# Shaping a minibinder for a bacterial N-acetyltransferase

The surface this binder covered runs across the target's beta strands and onto neighboring helices and loops, mixing aliphatic and aromatic side chains with scattered charges. The target was [ribosomal protein bS18]-alanine N-acetyltransferase from a Deltaproteobacteria bacterium, and the binder was a 67-residue design with three helices and a looped tail. All structures and binding outcomes here came from computer models of the pair, not from measurements.

Target sequence: MDAVVITDLYHGDLAPIMEIENCSFPSPWERETFIMTLEDPRCICYVARIDGLTIGYCLSLDMKHMLHVLNLAVHPEFRRRGVAKRLISEMIVCAKTRERIYVVLEVRPSNIPARLLYTSLGFLHVSTWNEYYTDTREDADVMVKKIEESAG

Starting binder: MKSDLEVFLLFLDSPEFKKLEEKADRILEEYKDSPDLEEKLIKFIKEQADVQFDFFKRNGKRNHFPV

Modelled complex:
Amino acid sequence: MDAVVITDLYHGDLAPIMEIENCSFPSPWERETFIMTLEDPRCICYVARIDGLTIGYCLSLDMKHMLHVLNLAVHPEFRRRGVAKRLISEMIVCAKTRERIYVVLEVRPSNIPARLLYTSLGFLHVSTWNEYYTDTREDADVMVKKIEESAG
Amino acid sequence: MKSDLEVFLLFLDSPEFKKLEEKADRILEEYKDSPDLEEKLIKFIKEQADVQFDFFKRNGKRNHFPV
Repeated sequence: MDAVVITDLYHGDLAPIMEIENCSFPSPWERETFIMTLEDPRCICYVARIDGLTIGYCLSLDMKHMLHVLNLAVHPEFRRRGVAKRLISEMIVCAKTRERIYVVLEVRPSNIPARLLYTSLGFLHVSTWNEYYTDTREDADVMVKKIEESAG
Repeated sequence: MKSDLEVFLLFLDSPEFKKLEEKADRILEEYKDSPDLEEKLIKFIKEQADVQFDFFKRNGKRNHFPV
């Protein structure tokens, strides 16, 4: 498999992102929502590409002391190849560079693959939002990764 | 209907979030180099999560979640 390249999101990525978004979520974000992320400096957006093909993305809000991951998706044909891990790892690097203390996200308990990924990256469960997910009324587990020192 | 992003942005502009930011600043200053810093920050993160969840319940439903 050729190398996955992670870059900032730009307008040229919107069409492939919308394709991935629409097949990944029951209530996908609209194109306008992604355009908002390009215009707000508190939004941090990365895309994953193979041979110029956009195959995944990750989006966080910078909340001063932490980054909060809001969206993470990988094209169905490219899943389980470590792309999501690369995207979250780049977000962790961003948090280190910006001297943020934590990276935070929510995950449904039933999403075992995602929980295993986050645990492997050092995320820990710290709180629960009862019946957060409206489709199943499943709780959301709030998970955080502490950002350790570094030269900086 | 507001998107998850729009509700998050409203939260970042809210008085509740401003108070949380000020509290985080105080913890970082008061417990700098203290062995208790990590414990204080974990407690703070739990508090922030609760405040954020209450804000979301009042200001919109979240329908966007990973596959």

Each variant was built on the best design so far and compared with it. Replacements always refer to the binder.

1. E6V+K46F+P66Y underperformed the starting design in silico. Val6 and Phe46 kept their predecessors' partners, target Met36 and Val126, while Tyr66, like the proline before it, only grazed target Phe25. The extra hydrophobic surface found little to grip, and binder Leu5 and Ile42 lost contacts.

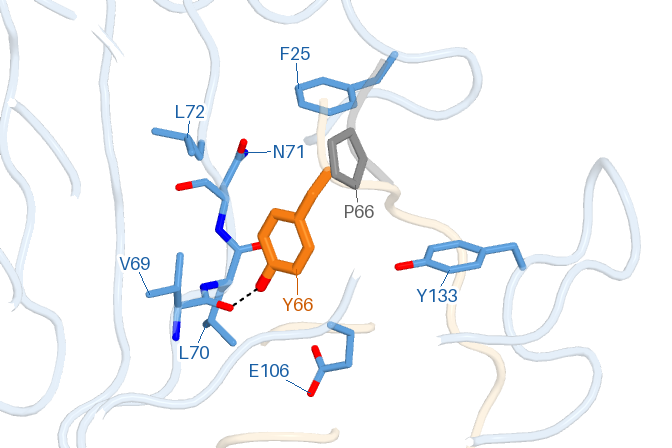
P66Y near target Phe25, Leu70 and Leu72, with the old side chain gray, the new one orange and target residues blue. Throughout, dashed lines are the polar contacts of just the one model drawn; the text counts only contacts that most of the models share.

2. D13E+N63D left computed binding about the same. Glu13 preserved the salt bridge to target Arg42. In the tail, Asp63 hydrogen-bonded to the backbone of target Thr134 and Asp135, but its negative charge sat close to Asp135, which may have offset any gain.

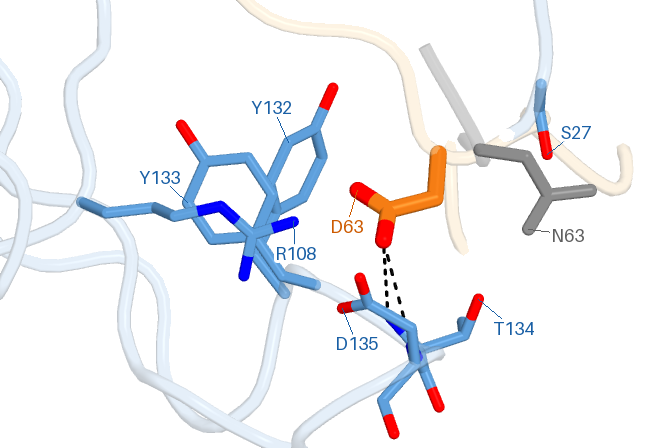
N63D beside target Tyr133, Thr134 and Asp135.

3. F17H+E21K performed on a par with the starting design in silico. His17 stayed against target Met63 and added a hydrogen bond to its backbone, while Lys21 lay along target Lys64 and His65. Binder Asp25, however, lost its hydrogen bond to His65. The starting design was retained.

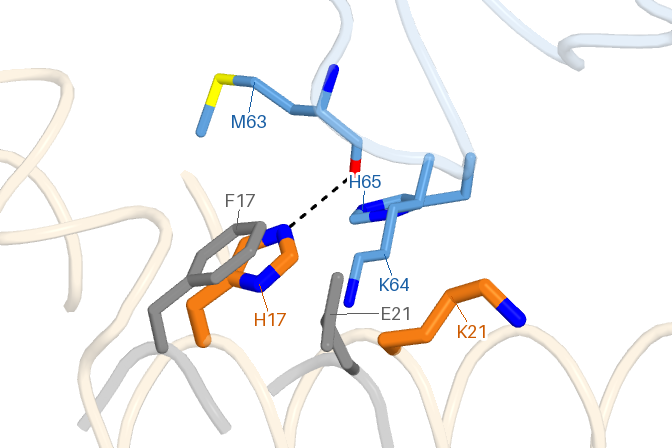
F17H and E21K with target Met63, Lys64 and His65.

4. With L5F+F17Y+P66N, computed binding went up, and all three replacements were carried forward. In helix 1, Leu5 had touched target Trp29, Thr33 and Leu61; Phe5 instead settled among Met36, Thr37, Cys43 and Leu70, a largely nonpolar patch suited to an aromatic ring. Tyr17 kept the contact with target Met63. Where Pro66 had made only glancing contact, Asn66 hydrogen-bonded to target Glu21 and the Ser27 backbone, and paired its own backbone with Leu70 and Leu72, helped by the amide hydrogen that proline lacks. Both Phe5 and Asn66 plausibly contributed, but neither was tested alone.

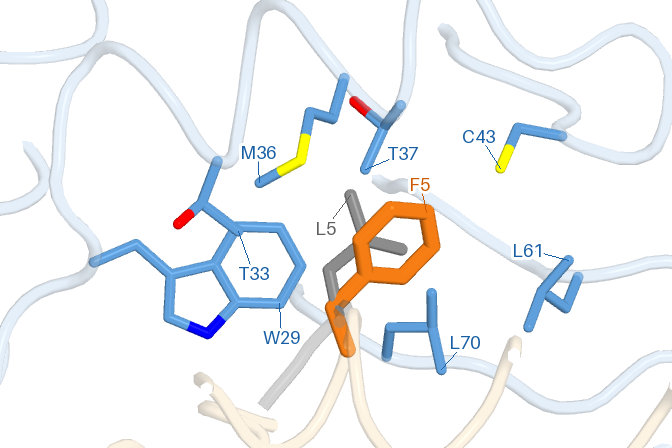
L5F among target Trp29, Met36, Thr37, Cys43 and Leu70.

5. K46P+F56Y+K61P underperformed the new best design in silico. Residue 56 traded target Trp129 for Tyr132, while positions 46 and 61 had little or no target contact before or after. The contacts explain little here, though a proline within helix 3 could have strained it.

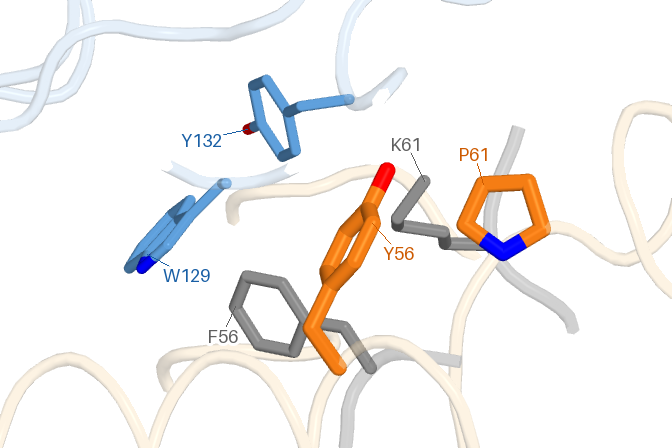
F56Y and K61P, shown with target Trp129 and Tyr132.

6. E6A+A24I made no appreciable difference to computed binding and was not kept. Ala6 retained only a light touch on target Met36, and Ile24 met target His65 as alanine had. Both positions appeared to tolerate some change in size.

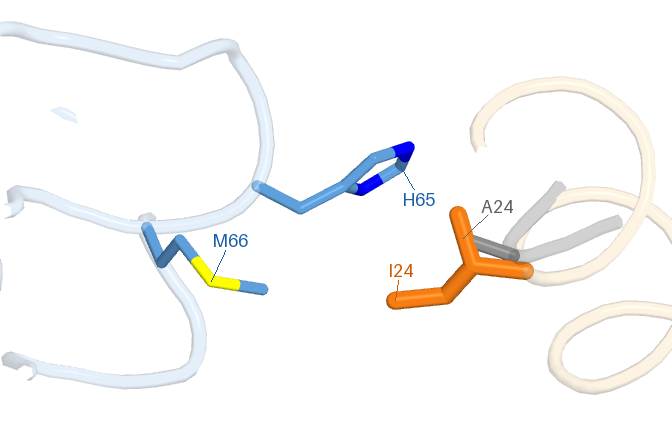
A24I next to target His65 and Met66.

7. Computed binding fell sharply with E6T+F8Y+D25E. Thr6 only brushed target Met36. Tyr8 kept phenylalanine's contacts with target Leu61, Met63, His68 and Leu70 and added a hydrogen bond to His68, although a hydroxyl may be costly in such greasy surroundings. Glu25, despite having the same charge as aspartate, lost the salt bridge to target Lys64 and the hydrogen bond to His65, suggesting that side-chain length mattered.

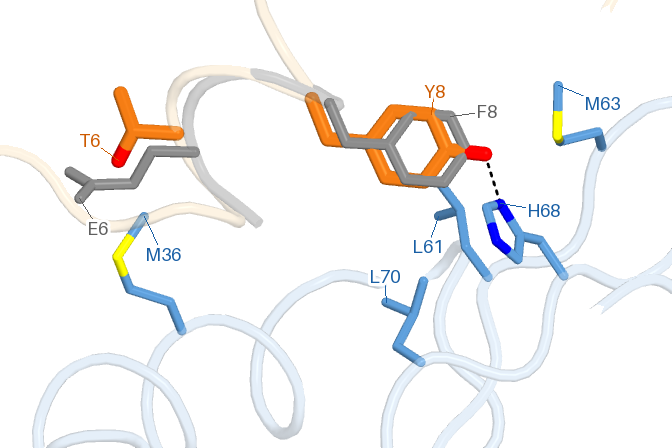
F8Y and E6T with target Met36, Leu61, Met63, His68 and Leu70.

8. F5N+L28E underperformed in silico. Asn5 hydrogen-bonded to target Thr37 but gave up the ring's contacts with Met36, Cys43 and Leu70. Glu28 loosened leucine's hold on target Ile101. Both replacements put polar groups where nonpolar ones had fitted, a likely reason for the decline.

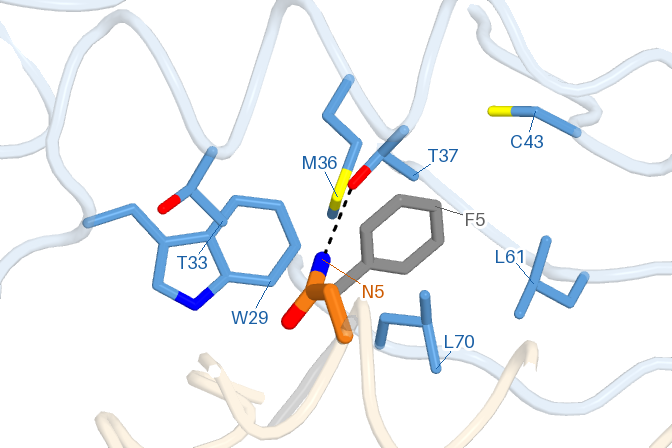
F5N amid target Trp29, Thr33, Met36 and Thr37.

9. L41M+H64P outperformed the best design so far in silico and took its place. Met41 rested against target Tyr102, just as leucine had. Pro64 gave up histidine's hydrogen bonds to target Tyr132 and Thr134, but kept the backbone bond to Trp29 and nestled against Ser27, Tyr132 and Tyr133. Proline may have stiffened the tail in a favorable shape, although its effect cannot be separated from that of Met41.

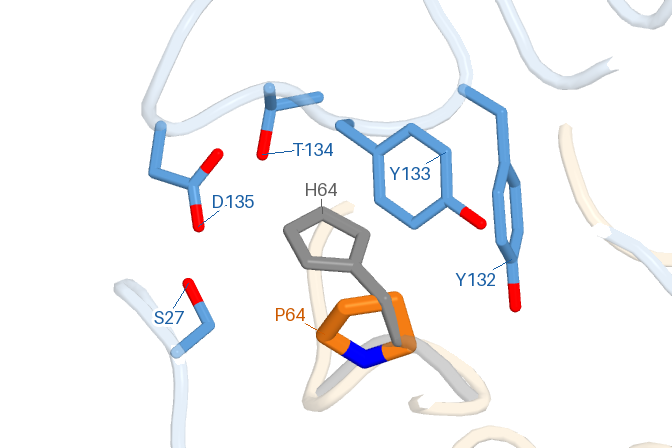
H64P beside target Ser27, Tyr132, Tyr133 and Thr134.

10. A24F+I45F+N63D sent computed binding down. Phe24 spread from target His65 to Met66, Ile101 and Tyr102, and Phe45 added Met66 and Val104 to isoleucine's partners. Asp63 lost asparagine's faint contacts. Meanwhile, binder Glu21, Leu28 and Glu38 each lost a contact, so the two rings may have crowded the interface.

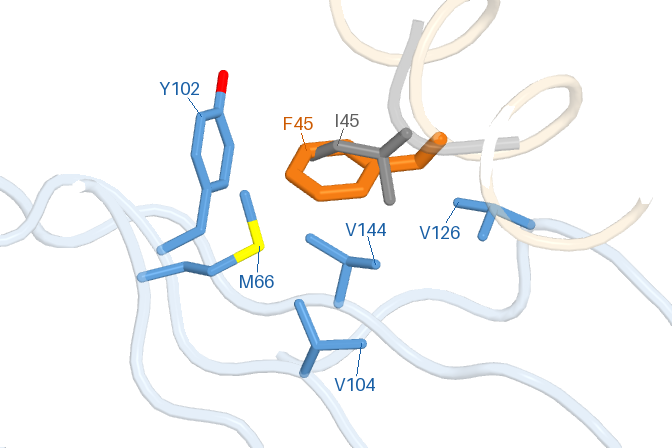
I45F against target Met66, Tyr102, Val104 and Val144.

11. L12V+A24F+Q48M underperformed in silico. The shorter Val12 held target Met63 but no longer reached Leu61. Met48 leaned on target Met66, and Phe24 again made broad contact while binder Leu28 lost target His65. Binder Asp4 also let go of target Tyr132. The added packing apparently did not cover these losses.

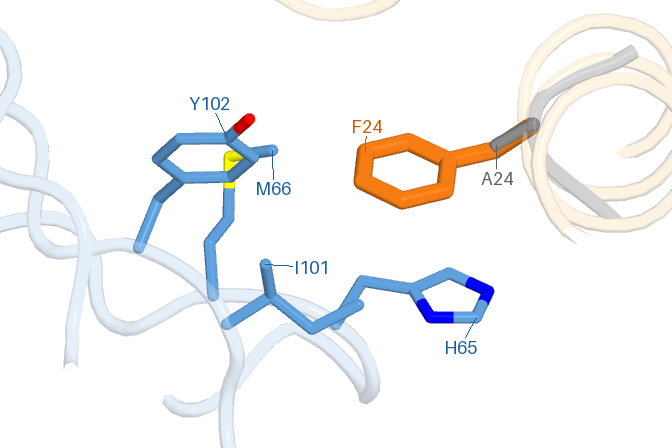
A24F with target His65, Met66, Ile101 and Tyr102.

12. For F8Q+L12V+E38D, computed binding went down steeply. Val12 kept both of leucine's partners this time, and Asp38 preserved the salt bridge to target Lys146. Gln8 hydrogen-bonded to target His68 but lost Met63 and Leu70, making the missing aromatic ring the likeliest cause.

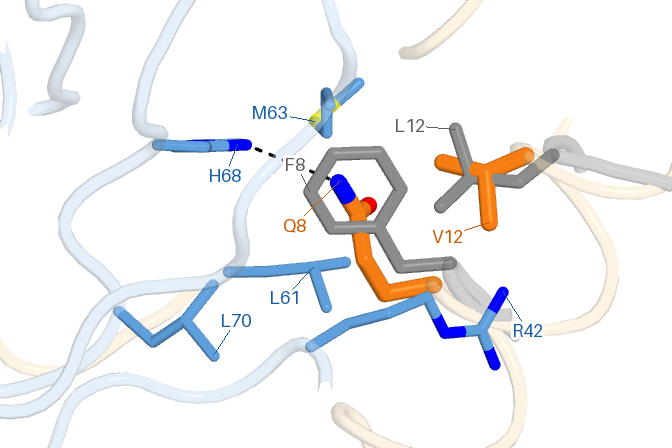
F8Q and L12V near target Leu61, Met63, His68 and Leu70.

13. F53T+F65R underperformed by a wide margin in silico. Phe53 had lain against target Trp129, Asn130 and Tyr132, whereas threonine scarcely reached Tyr132. Arg65 formed a salt bridge with target Glu21, but lost phenylalanine's contact with Leu70 and its backbone hydrogen bond to Tyr132. The new charge pair seemed poor compensation for removing two rings.

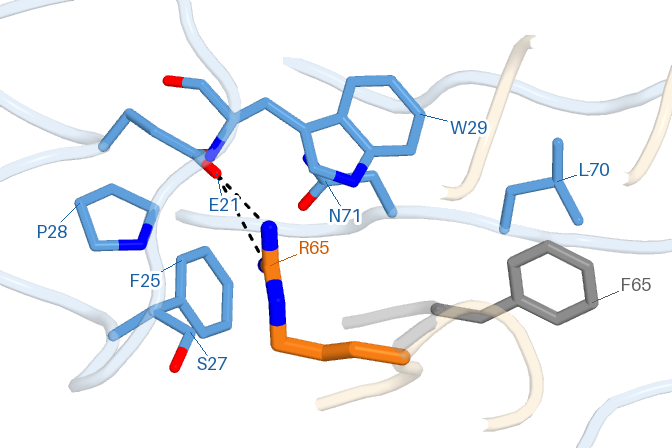
F65R near target Glu21, Phe25 and Leu70.

14. A large drop in computed binding followed F5K+I42L. Lys5 abandoned the patch around target Met36, Cys43 and Leu70 and only skimmed Thr33, while Leu42 lost isoleucine's contact with target Val126. As with asparagine earlier, a polar side chain looked ill suited to position 5.

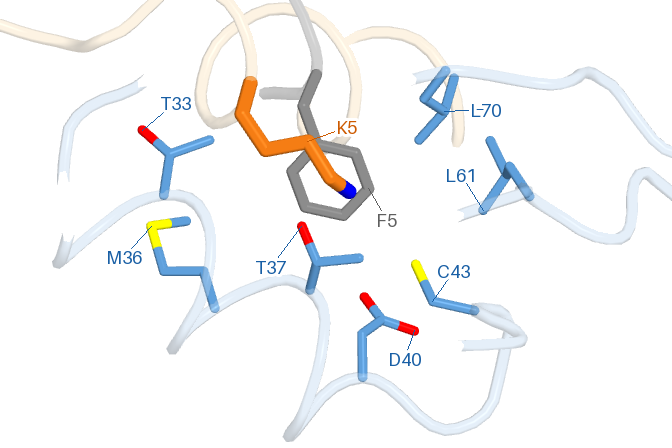
F5K with target Thr33, Met36, Cys43 and Leu70.

15. F8I+M41F+F53A heavily underperformed in silico. Ile8, though hydrophobic, kept just a slight contact with target Leu61, suggesting that this site needed phenylalanine's reach and shape. Ala53 retained target Trp129 but lost Asn130 and Tyr132. Phe41 extended to target His65, Met66 and Ile101 without rescuing the variant.

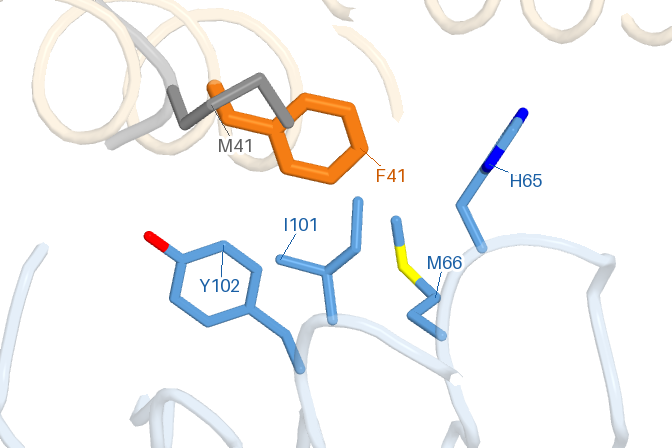
M41F among target His65, Met66, Ile101 and Tyr102.

16. With L9F+D25S+D50S, computed binding dropped far below that of the best design so far. Phe9 shifted from target Leu61 to the charged Asp40, a less natural partner for a ring. Ser25 lost the links to target Lys64 and His65, and Ser50 exchanged a hydrogen bond to target Ser127 for contact with Trp129. Any of these could have contributed.

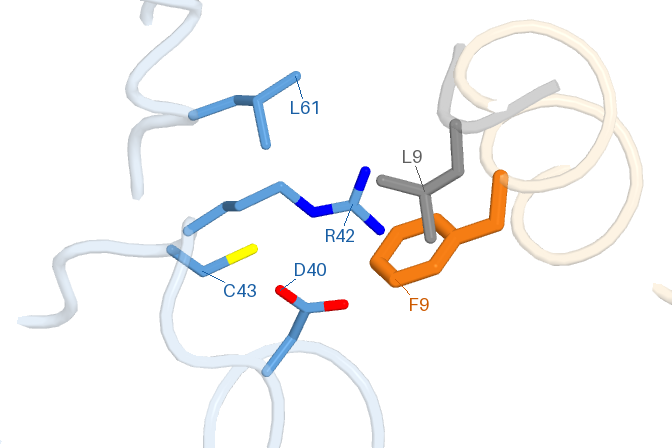
L9F near target Asp40, Arg42 and Leu61.

17. D25I+L28A+N63G also underperformed greatly in silico. Ile25 made no lasting target contact, and Ala28 lost target His65 and most of its hold on Ile101. Gly63 gained a backbone hydrogen bond to target Tyr132, which apparently could not offset the weakened grip of helix 2.

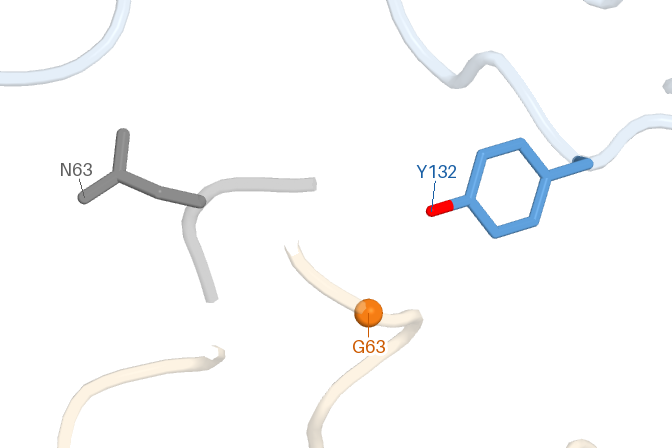
N63G near target Tyr132, with the old binder laid onto the new pose.

The best design overall was variant 9, carrying L5F+F17Y+L41M+H64P+P66N. It outperformed the starting design in silico, and its interface was modelled with confidence.

Final binder: MKSDFEVFLLFLDSPEYKKLEEKADRILEEYKDSPDLEEKMIKFIKEQADVQFDFFKRNGKRNPFNV

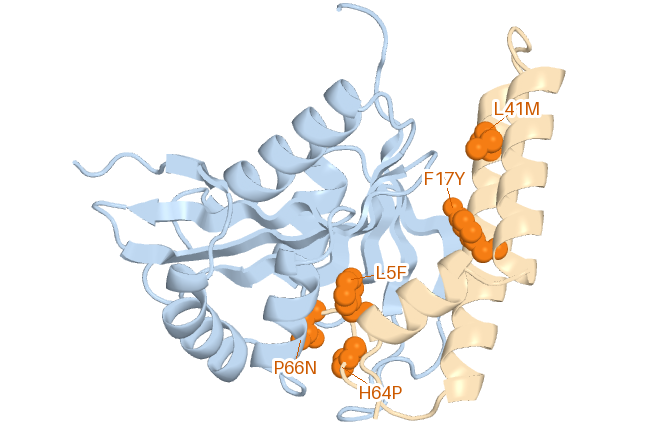
The final complex, with the target pale blue, the binder pale orange and side chains that differ from the start as orange spheres.

What does this target want from a binder? Replacements always came in groups, so lessons about single positions remain inferences. The predictions favor phenylalanine at binder positions 5 and 8, covering target Met36, Cys43, Leu61, Met63 and Leu70, with leucines at 9 and 12 alongside. They also favor Phe53 against target Trp129 and Tyr132, and flexible or branched nonpolar side chains at 28, 41, 42 and 45 facing target Ile101, Tyr102, Val126 and Val144.

Among polar contacts, the models favor the short Asp25 paired with target Lys64 and His65; every variant that replaced it fared much worse. The preferred tail combined Pro64, Phe65 and Asn66, with the asparagine's backbone bonded to target Leu70 and Leu72.

The predictions argue against shrinking the phenylalanines or making them polar, even for a new hydrogen bond or salt bridge. They also discourage proline within helix 3 and extra rings at 24, 41 or 45, where broader contact never came with better computed binding.